Biochemist: How does a nanobody grip a surface where charged groups, hydrophobic side chains and exposed backbone sit side by side? That is the problem posed by this DUF971 domain-containing protein from Planctomycetota.

The target sequence is: MNDVLPTKLQKEAGLIRIHWSDGHESLHPYKSLRNACPCAGCKEEAHKPPNPFRILKPSEIAPLEVTQIDPVGRYAYRITWADGHNTGIFRLDYIRSLCQCPNCLPGKPG

The starting nanobody is: EVQLVESGGGVVQPGGSLRLSCVASRIISRFSVMAWYRQTPGNQRDWLATIRYFIPPEYADSVKGRFTVSRDNAKNTVYLQMNSLRPEDTALYYCRDNIFDYWGQGTLVTVSS

Co-folded model of the target and the binder:
């Protein structure tokens, strides 16, 4: 099996578990996925200086939750968040690189 | 199954440089997570660096700025460039495939005058 593809997605409390064809199970806490959103808008916001006086919209104080995950072609997902944000297209190889399982986390003693 | 073979270790003077290589029998790809560790006798293996695709490599504070991890996916190889070596860097150096928890046999680095 030369292609590495998802075989199962599971929503758990505060995270998504992805099973892969190579046998790995990747773990994706909602916060880390949200911070890694690749869309143009999120990239622009990441480069702005913080503004502590900005008035937050109601959608910006909603709980951080994934409401939907849709395939985009054969090699990506679109993630829809509870605040309505859905502009991020996550390539599968990109999602895999974001895994936060104990084995993938840096600094784990051997 | 994965075999990992480290090479490039040796004896070097303080302040010197070495480049370690880790050749993998499995394809190193955009989906892989590879790491370098080192071990002195009687101690656990200490993490040094982790390399994934798409995000910057990460380093232990003790080696940040002196060591650089890189990879050549076409050669199924991960490298550790070690500069400004110190006597406390003397250790057995291991490559690890973090996802599948495979380890090489290690390559010895000795830093002494």

Structural biologist: It has to cover the greasy parts while giving buried polar groups a partner. All structures and outcomes here are predictions, with no affinity measurements behind them. Numbering is sequential along each chain, not by an antibody scheme.

Biochemist: The first step edits the binder with R52Y/F54W/I99V. What happens?

Structural biologist: It ranks far below the start, which remains the current lead. Binder R52 originally hydrogen-bonds to the backbone of target S97, C99 and C104, while F54 rests on target D93, Y94 and S97, and I99 on target H24. The variant has no reliable placement. Tyrosine probably cannot reproduce arginine's spread of hydrogen bonds, though no edit is isolated.

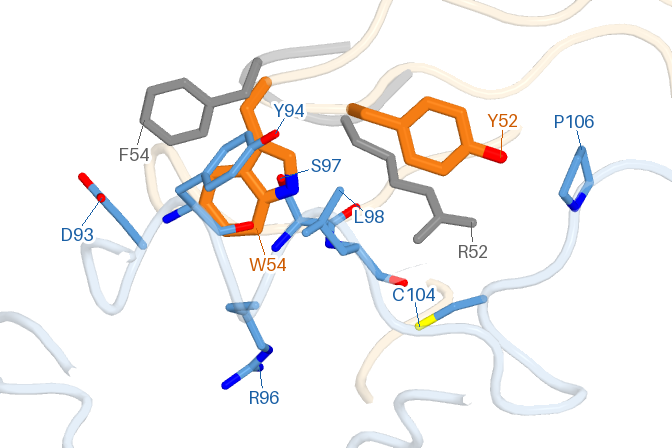
F54W and R52Y, laid onto the earlier pose near target D93, Y94, S97 and C104, with old side chains gray, new ones orange and target residues blue. In every panel, a dashed line is a polar contact in that particular model; only those that persist from model to model count as bonds in the text.

Biochemist: What about I28P/I55F?

Structural biologist: That ranks higher and becomes the current lead. In CDR1, P28 meets target M1, where isoleucine had no steady partner. In CDR2, F55 lies against target S97 and L98, which isoleucine only grazed. Either gain could matter, and hydrogen bonds also shift elsewhere.

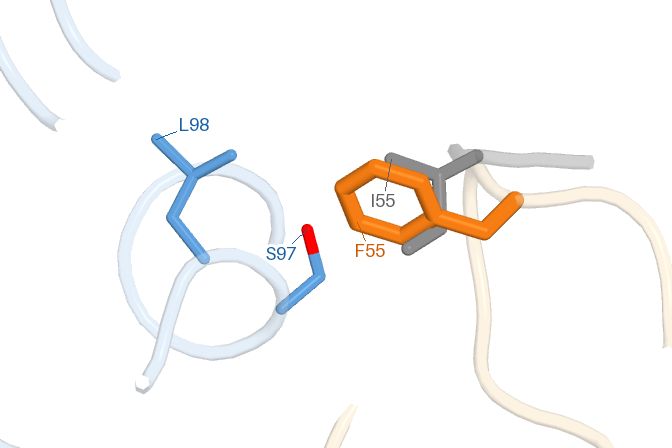
I55F beside target S97 and L98.

Biochemist: And F31Q/F54E/F100G on that background?

Structural biologist: It is far inferior by the score, with no dependable pose. Three binder rings disappear: F31 from target V4, W20, D93 and R96, F54 from target D93 and Y94, and CDR3's F100 from target D22 and H24. Lost hydrophobic surface is a plausible cause, as is an acid placed near target D93.

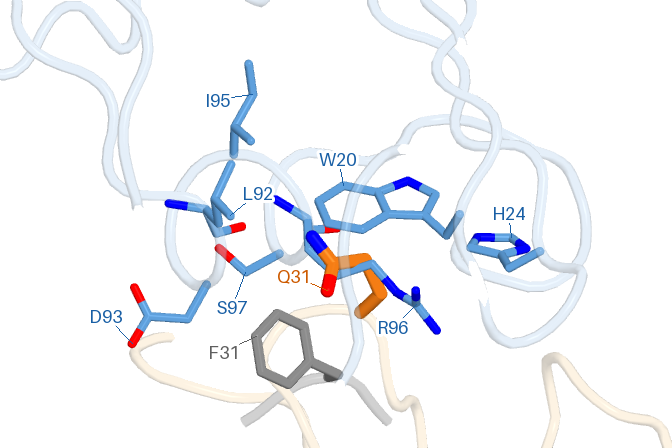
F31Q, laid onto the earlier pose near target W20, D93 and R96.

Biochemist: How does F31Y/F54Y/E58V fare?

Structural biologist: It outperforms the current lead in silico, and all three edits carry forward. Binder Y54 keeps the ring packing and adds a hydrogen bond to target D93, whose carboxylate suits a hydroxyl donor. Y31 retains most of phenylalanine's contacts, and V58 touches target P106 as glutamate did. The new bond may help, but its share is unknown.

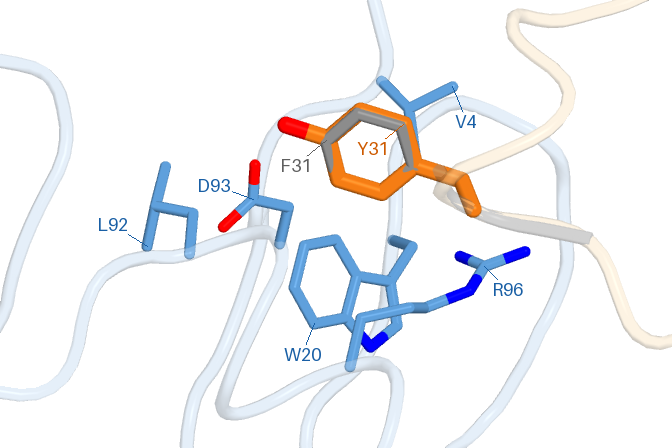
F31Y among target V4, W20, L92, D93 and R96.

Biochemist: What comes of F55Y/R96F/I99V?

Structural biologist: A far lower rank, and no trustworthy pose. In the current lead, F55 covers target S97 and L98, I99 meets target H24 and C104, and the binder's R96 merely brushes target P109. Shortening residue 99 or removing a CDR3 charge might unsettle that loop, but the contacts don't decide it.

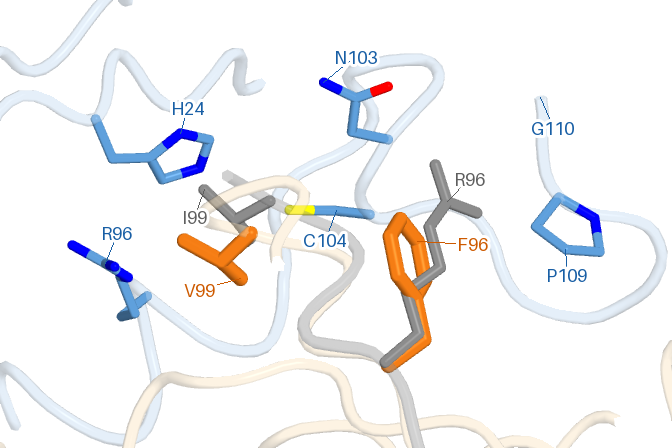
I99V and R96F, laid onto the earlier pose near target H24, C104 and P109.

Biochemist: And Y53M/I99T/F100L?

Structural biologist: This ranks far better and takes over as the current lead. Binder T99 still meets target H24 and C104, though the backbone bond to target N103 goes. L100 keeps phenylalanine's partners, target D22 and H24. M53 only skims target S97, giving up tyrosine's backbone bond there and its packing against target D93. Smaller side chains may fit more comfortably, but the contacts don't explain so large a gain.

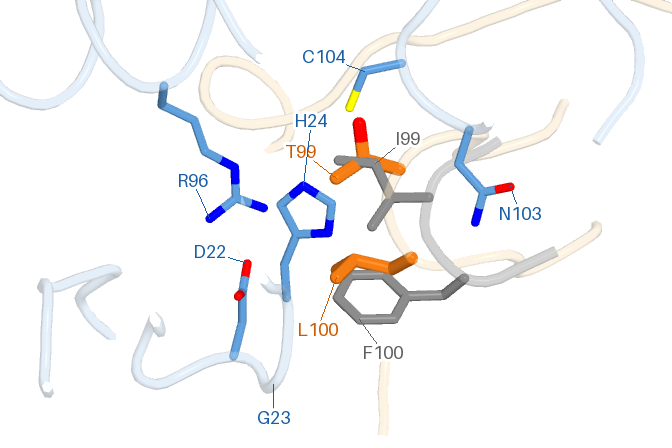
I99T and F100L near target D22, H24, N103 and C104.

Biochemist: What does I27L/Y54D/F55T do?

Structural biologist: It is predicted to be very damaging. Binder L27 firms up a faint contact with target D22, but D54 trades tyrosine's hold on target D93 and Y94 for a hydrogen bond to target S97. T55 lets go of target S97 and L98. Small polar groups probably cover this helix poorly, and aspartate may be repelled by target D93.

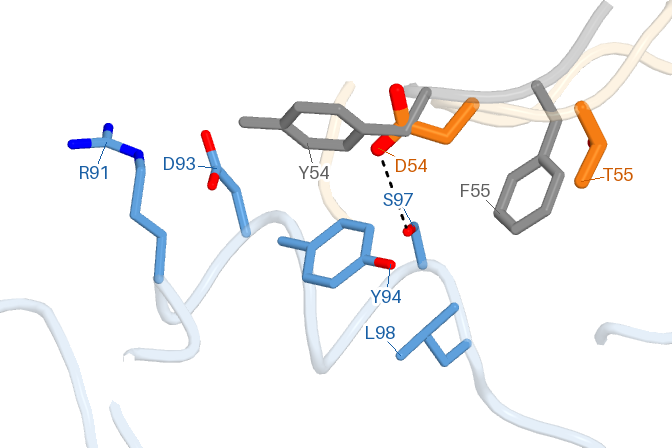
Y54D and F55T near target D93, Y94, S97 and L98.

Biochemist: How about F55G/N98D?

Structural biologist: It ranks far worse, and the binder cannot be placed with confidence. Glycine removes the ring lying on target S97 and L98 and may loosen CDR2. Binder N98 hardly reaches target N103, but a new charge there could also contribute.

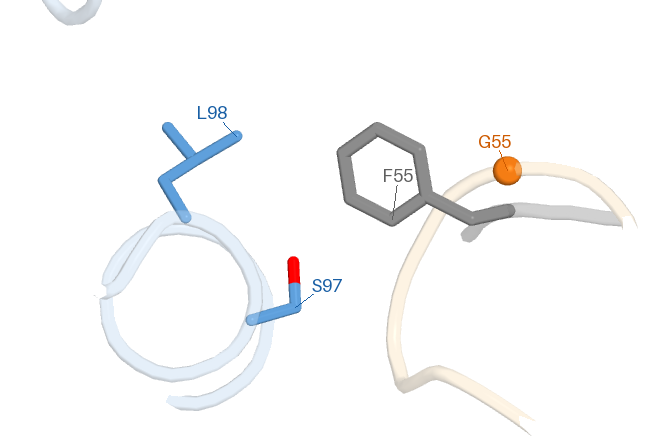
F55G, laid onto the earlier pose beside target S97 and L98.

Biochemist: And Y31F/M53I?

Structural biologist: The pair is predicted to be tolerated, ranking about level, so the current lead stays. Either ring at binder position 31 contacts target V4, L92, D93 and R96 and keeps the backbone bond to that arginine, suggesting the hydroxyl is dispensable. Binder I53, like methionine, makes only glancing contact.

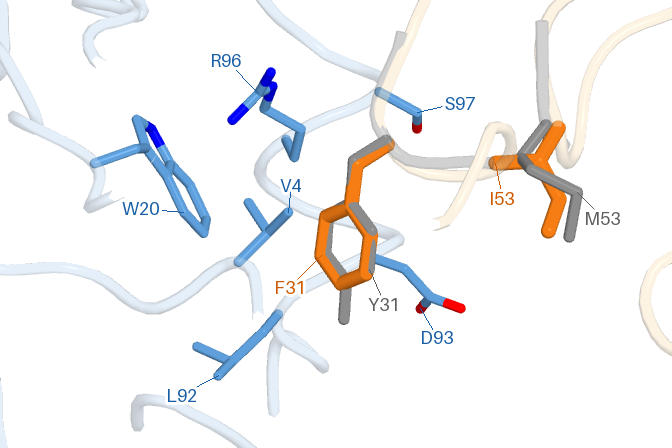
Y31F and M53I near target V4, L92, D93, R96 and S97.

Biochemist: Where does R26K/R30Y/L100I land?

Structural biologist: It ranks lower. Binder K26 preserves a main-chain hydrogen bond with target N2, which needs no particular side chain. Y30, however, loses arginine's salt bridge to target D93, and I100 draws back from target D22 and H24. Either the missing charge or isoleucine's different branching could be responsible.

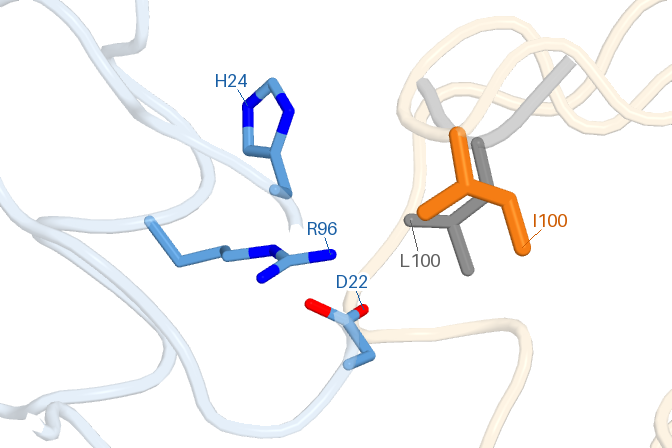
L100I near target D22, H24 and R96.

Biochemist: What about R26N/Y54L/T99S?

Structural biologist: It underperforms in silico. Binder N26 loses the backbone bond with target N2. L54 still touches target Y94 but cannot supply tyrosine's hydrogen bond to target D93. S99 gains a backbone bond to target H24 while leaving target C104. Binder R30 and Y31 also abandon target D93 and engage target D3, so a disrupted network around D93 may be the cost.

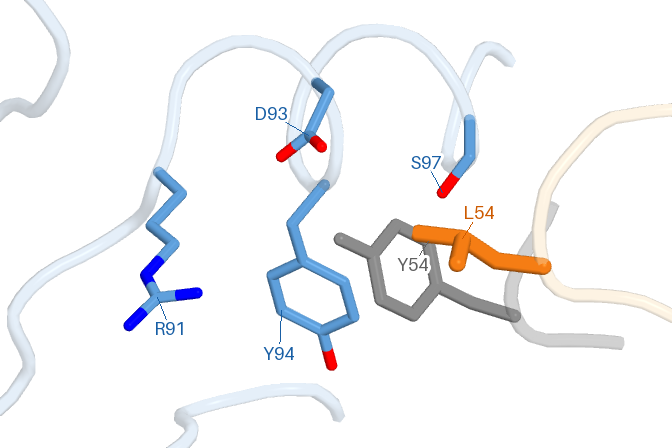
Y54L near target R91, D93, Y94 and S97.

Biochemist: And the CDR3 edits R96Q/N98T/L100A?

Structural biologist: They rank far worse, with no convincing pose. Binder R96 and N98 have little or no target contact beforehand, whereas L100 sits against target D22 and H24. Alanine may be too short for that, though the other edits could alter the loop's shape.

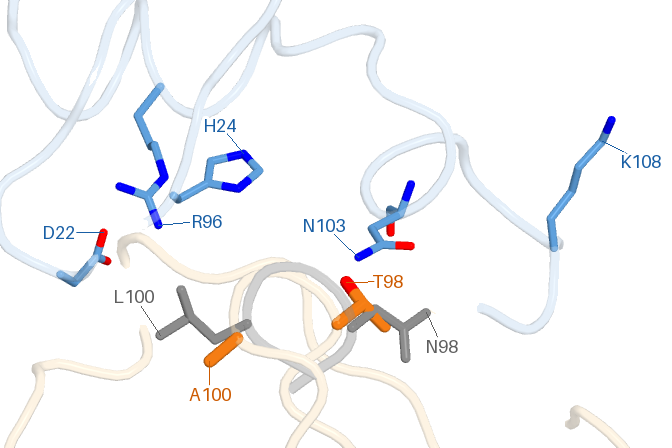
L100A and N98T, laid onto the earlier pose near target D22, H24 and N103.

Biochemist: How does R30K/M53D/R96I compare?

Structural biologist: By the score it is far inferior, and its placement is uncertain. Lysine keeps the charge of binder R30 but perhaps not the geometry of its bridge to target D93. D53 brings an acid close to the same helix, where methionine grazed target S97. Binder R96 has no steady target partner, so any effect there may be indirect.

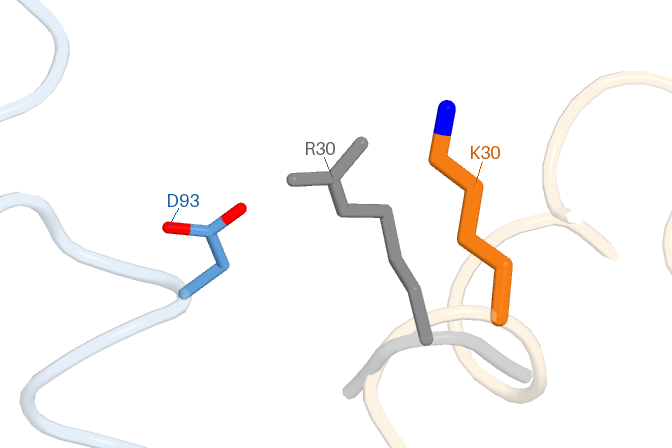
R30K, laid onto the earlier pose beside target D93.

Biochemist: What happens with R52N/N98Q/L100D?

Structural biologist: The rank drops sharply, and no reliable pose emerges. Asparagine is probably too short to span the backbone of target S97 and C104 as binder R52 does. D100 would put an acid where leucine meets target D22, inviting repulsion. N98Q changes only a marginal contact with target N103.

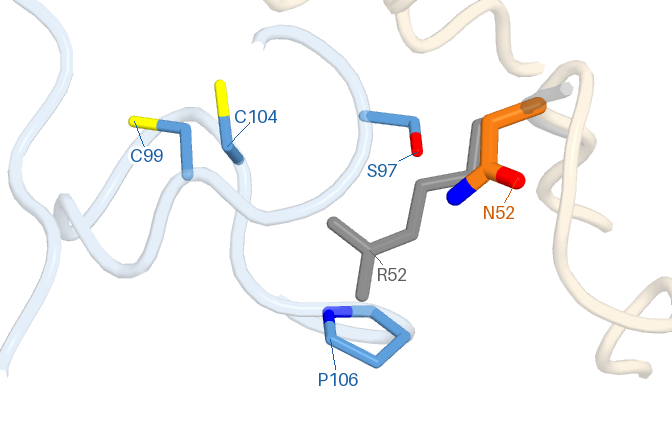
R52N, laid onto the earlier pose near target S97, C99 and C104.

Biochemist: And P28K/T50G/Y54W?

Structural biologist: It ranks about the same and isn't carried forward. Binder K28 keeps contact with target M1, bonds to its backbone and forms a salt bridge with target D3. G50 loses only a faint touch on target G107. W54 preserves tyrosine's packing and hydrogen bond to target D93 while reaching target R91 and S97, which fits a preference for a ring bearing a donor. Extra contacts evidently need not raise the rank.

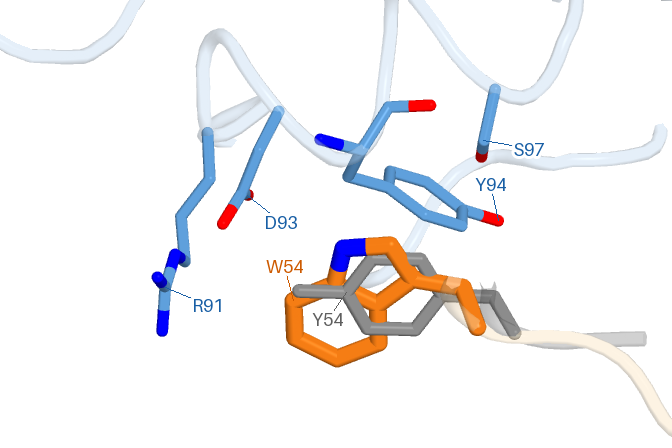
Y54W against target R91, D93, Y94 and S97.

Biochemist: What of I27N/R52K/T99Y?

Structural biologist: It is predicted to be highly damaging, leaving the pose unresolved. Tyrosine may crowd the spot where binder T99 meets target H24 and C104. Lysine also alters the group bonding to the target backbone, and binder position 27 loses a hydrophobe that skims the target's N-terminus, so the cause stays open.

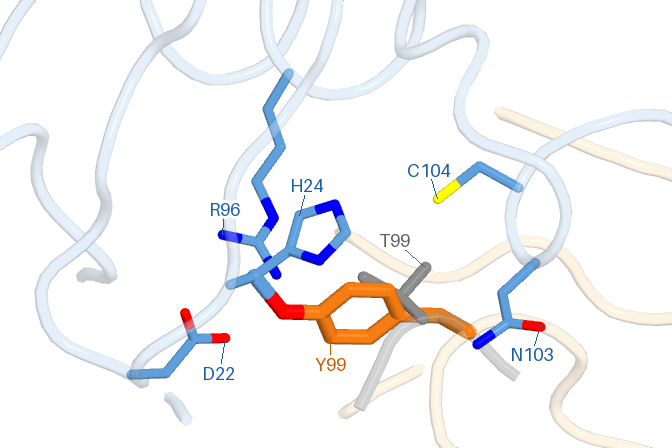
T99Y near target D22, H24, N103 and C104.

Biochemist: And Y31H/R96K/N98D?

Structural biologist: That ranks far lower, again without a dependable pose. Histidine is smaller and more polar than binder Y31 and may suit target V4 and L92 poorly. The two CDR3 positions have little target contact, but N98D has now appeared in two heavy losses and can't be dismissed.

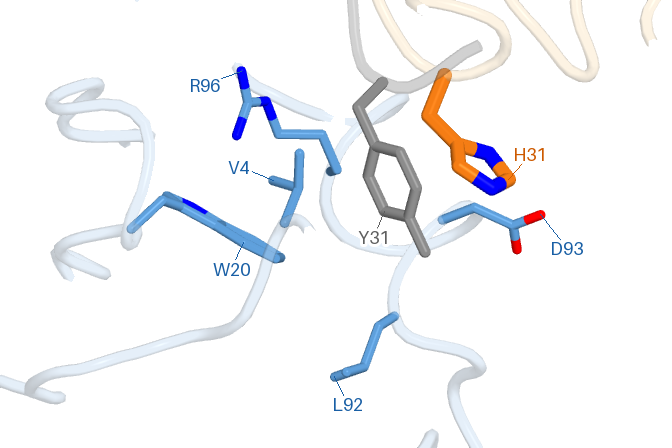
Y31H, laid onto the earlier pose near target V4, L92, D93 and R96.

Biochemist: How does R52K/Y54V/F55Y do?

Structural biologist: It ranks worse. Binder K52 still bonds to the backbone of target S97 and C104 and adds C99, so lysine can apparently fill that role. V54 keeps target Y94 but loses D93, and Y55 only brushes target S97 and L98. Thinner coverage of the helix seems the likelier cost.

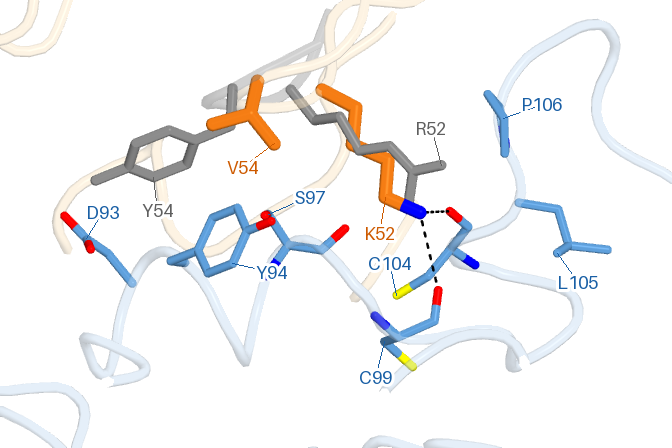
R52K and Y54V near target D93, Y94, S97, C99 and C104.

Biochemist: And Y54K/T99N?

Structural biologist: It underperforms by a wide margin in silico. Binder K54 still touches target Y94, but loses the bond to target D93 and sits near the like-charged target K43. N99 keeps threonine's packing and adds hydrogen bonds to target H24. The lost ring and possible repulsion may outweigh those gains.

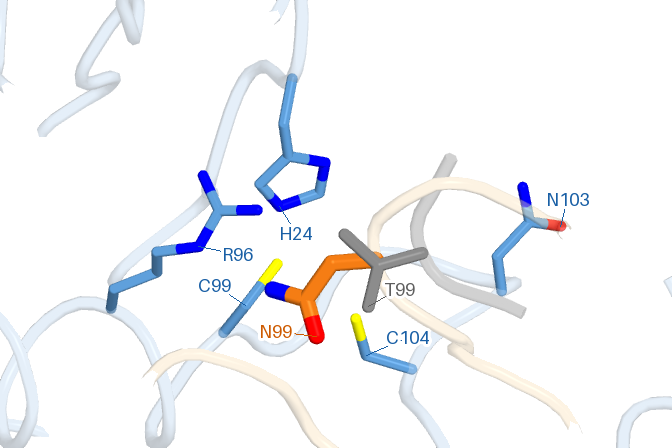
T99N near target H24, N103 and C104.

Biochemist: Which design is best overall?

Structural biologist: The one from the sixth step, carrying I28P/F31Y/Y53M/F54Y/I55F/E58V/I99T/F100L. It ranks far above the start, and its interface is confidently predicted.

Its sequence is: EVQLVESGGGVVQPGGSLRLSCVASRIPSRYSVMAWYRQTPGNQRDWLATIRMYFPPVYADSVKGRFTVSRDNAKNTVYLQMNSLRPEDTALYYCRDNTLDYWGQGTLVTVSS

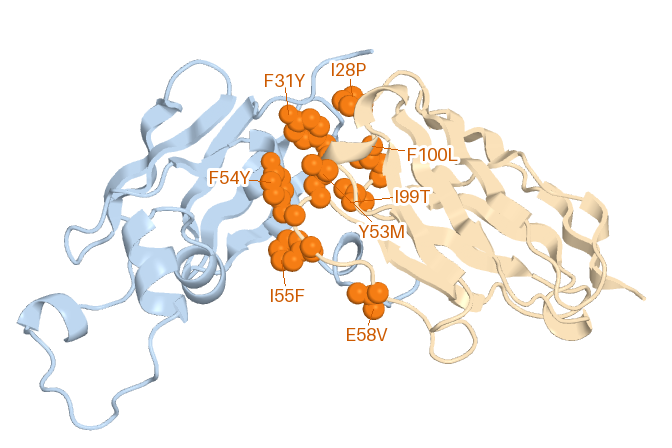
The whole final complex, with the target pale blue, the binder pale orange and side chains that differ from the start as orange spheres.

Biochemist: So what does this target want from a binder?

Structural biologist: The predictions favor covering the target helix from L92 to L98 with rings while satisfying its D93. On the binder, that means phenylalanine or tyrosine at 31, tyrosine or tryptophan at 54, phenylalanine at 55, and arginine at 30 for the salt bridge. They also favor a long, positive hydrogen-bond donor at 52 for the target's exposed backbone, modest side chains such as T99 and L100 against target H24 and its neighbors, and CDR1 contact with the target's N-terminus through 26 and 28.

They disfavor designs that strip the rings from 54 or 55, put glutamine or histidine at 31, place either charge at 54, add bulk at 99, or make 100 tiny or acidic. Because the edits all come in combinations, each preference is an inference.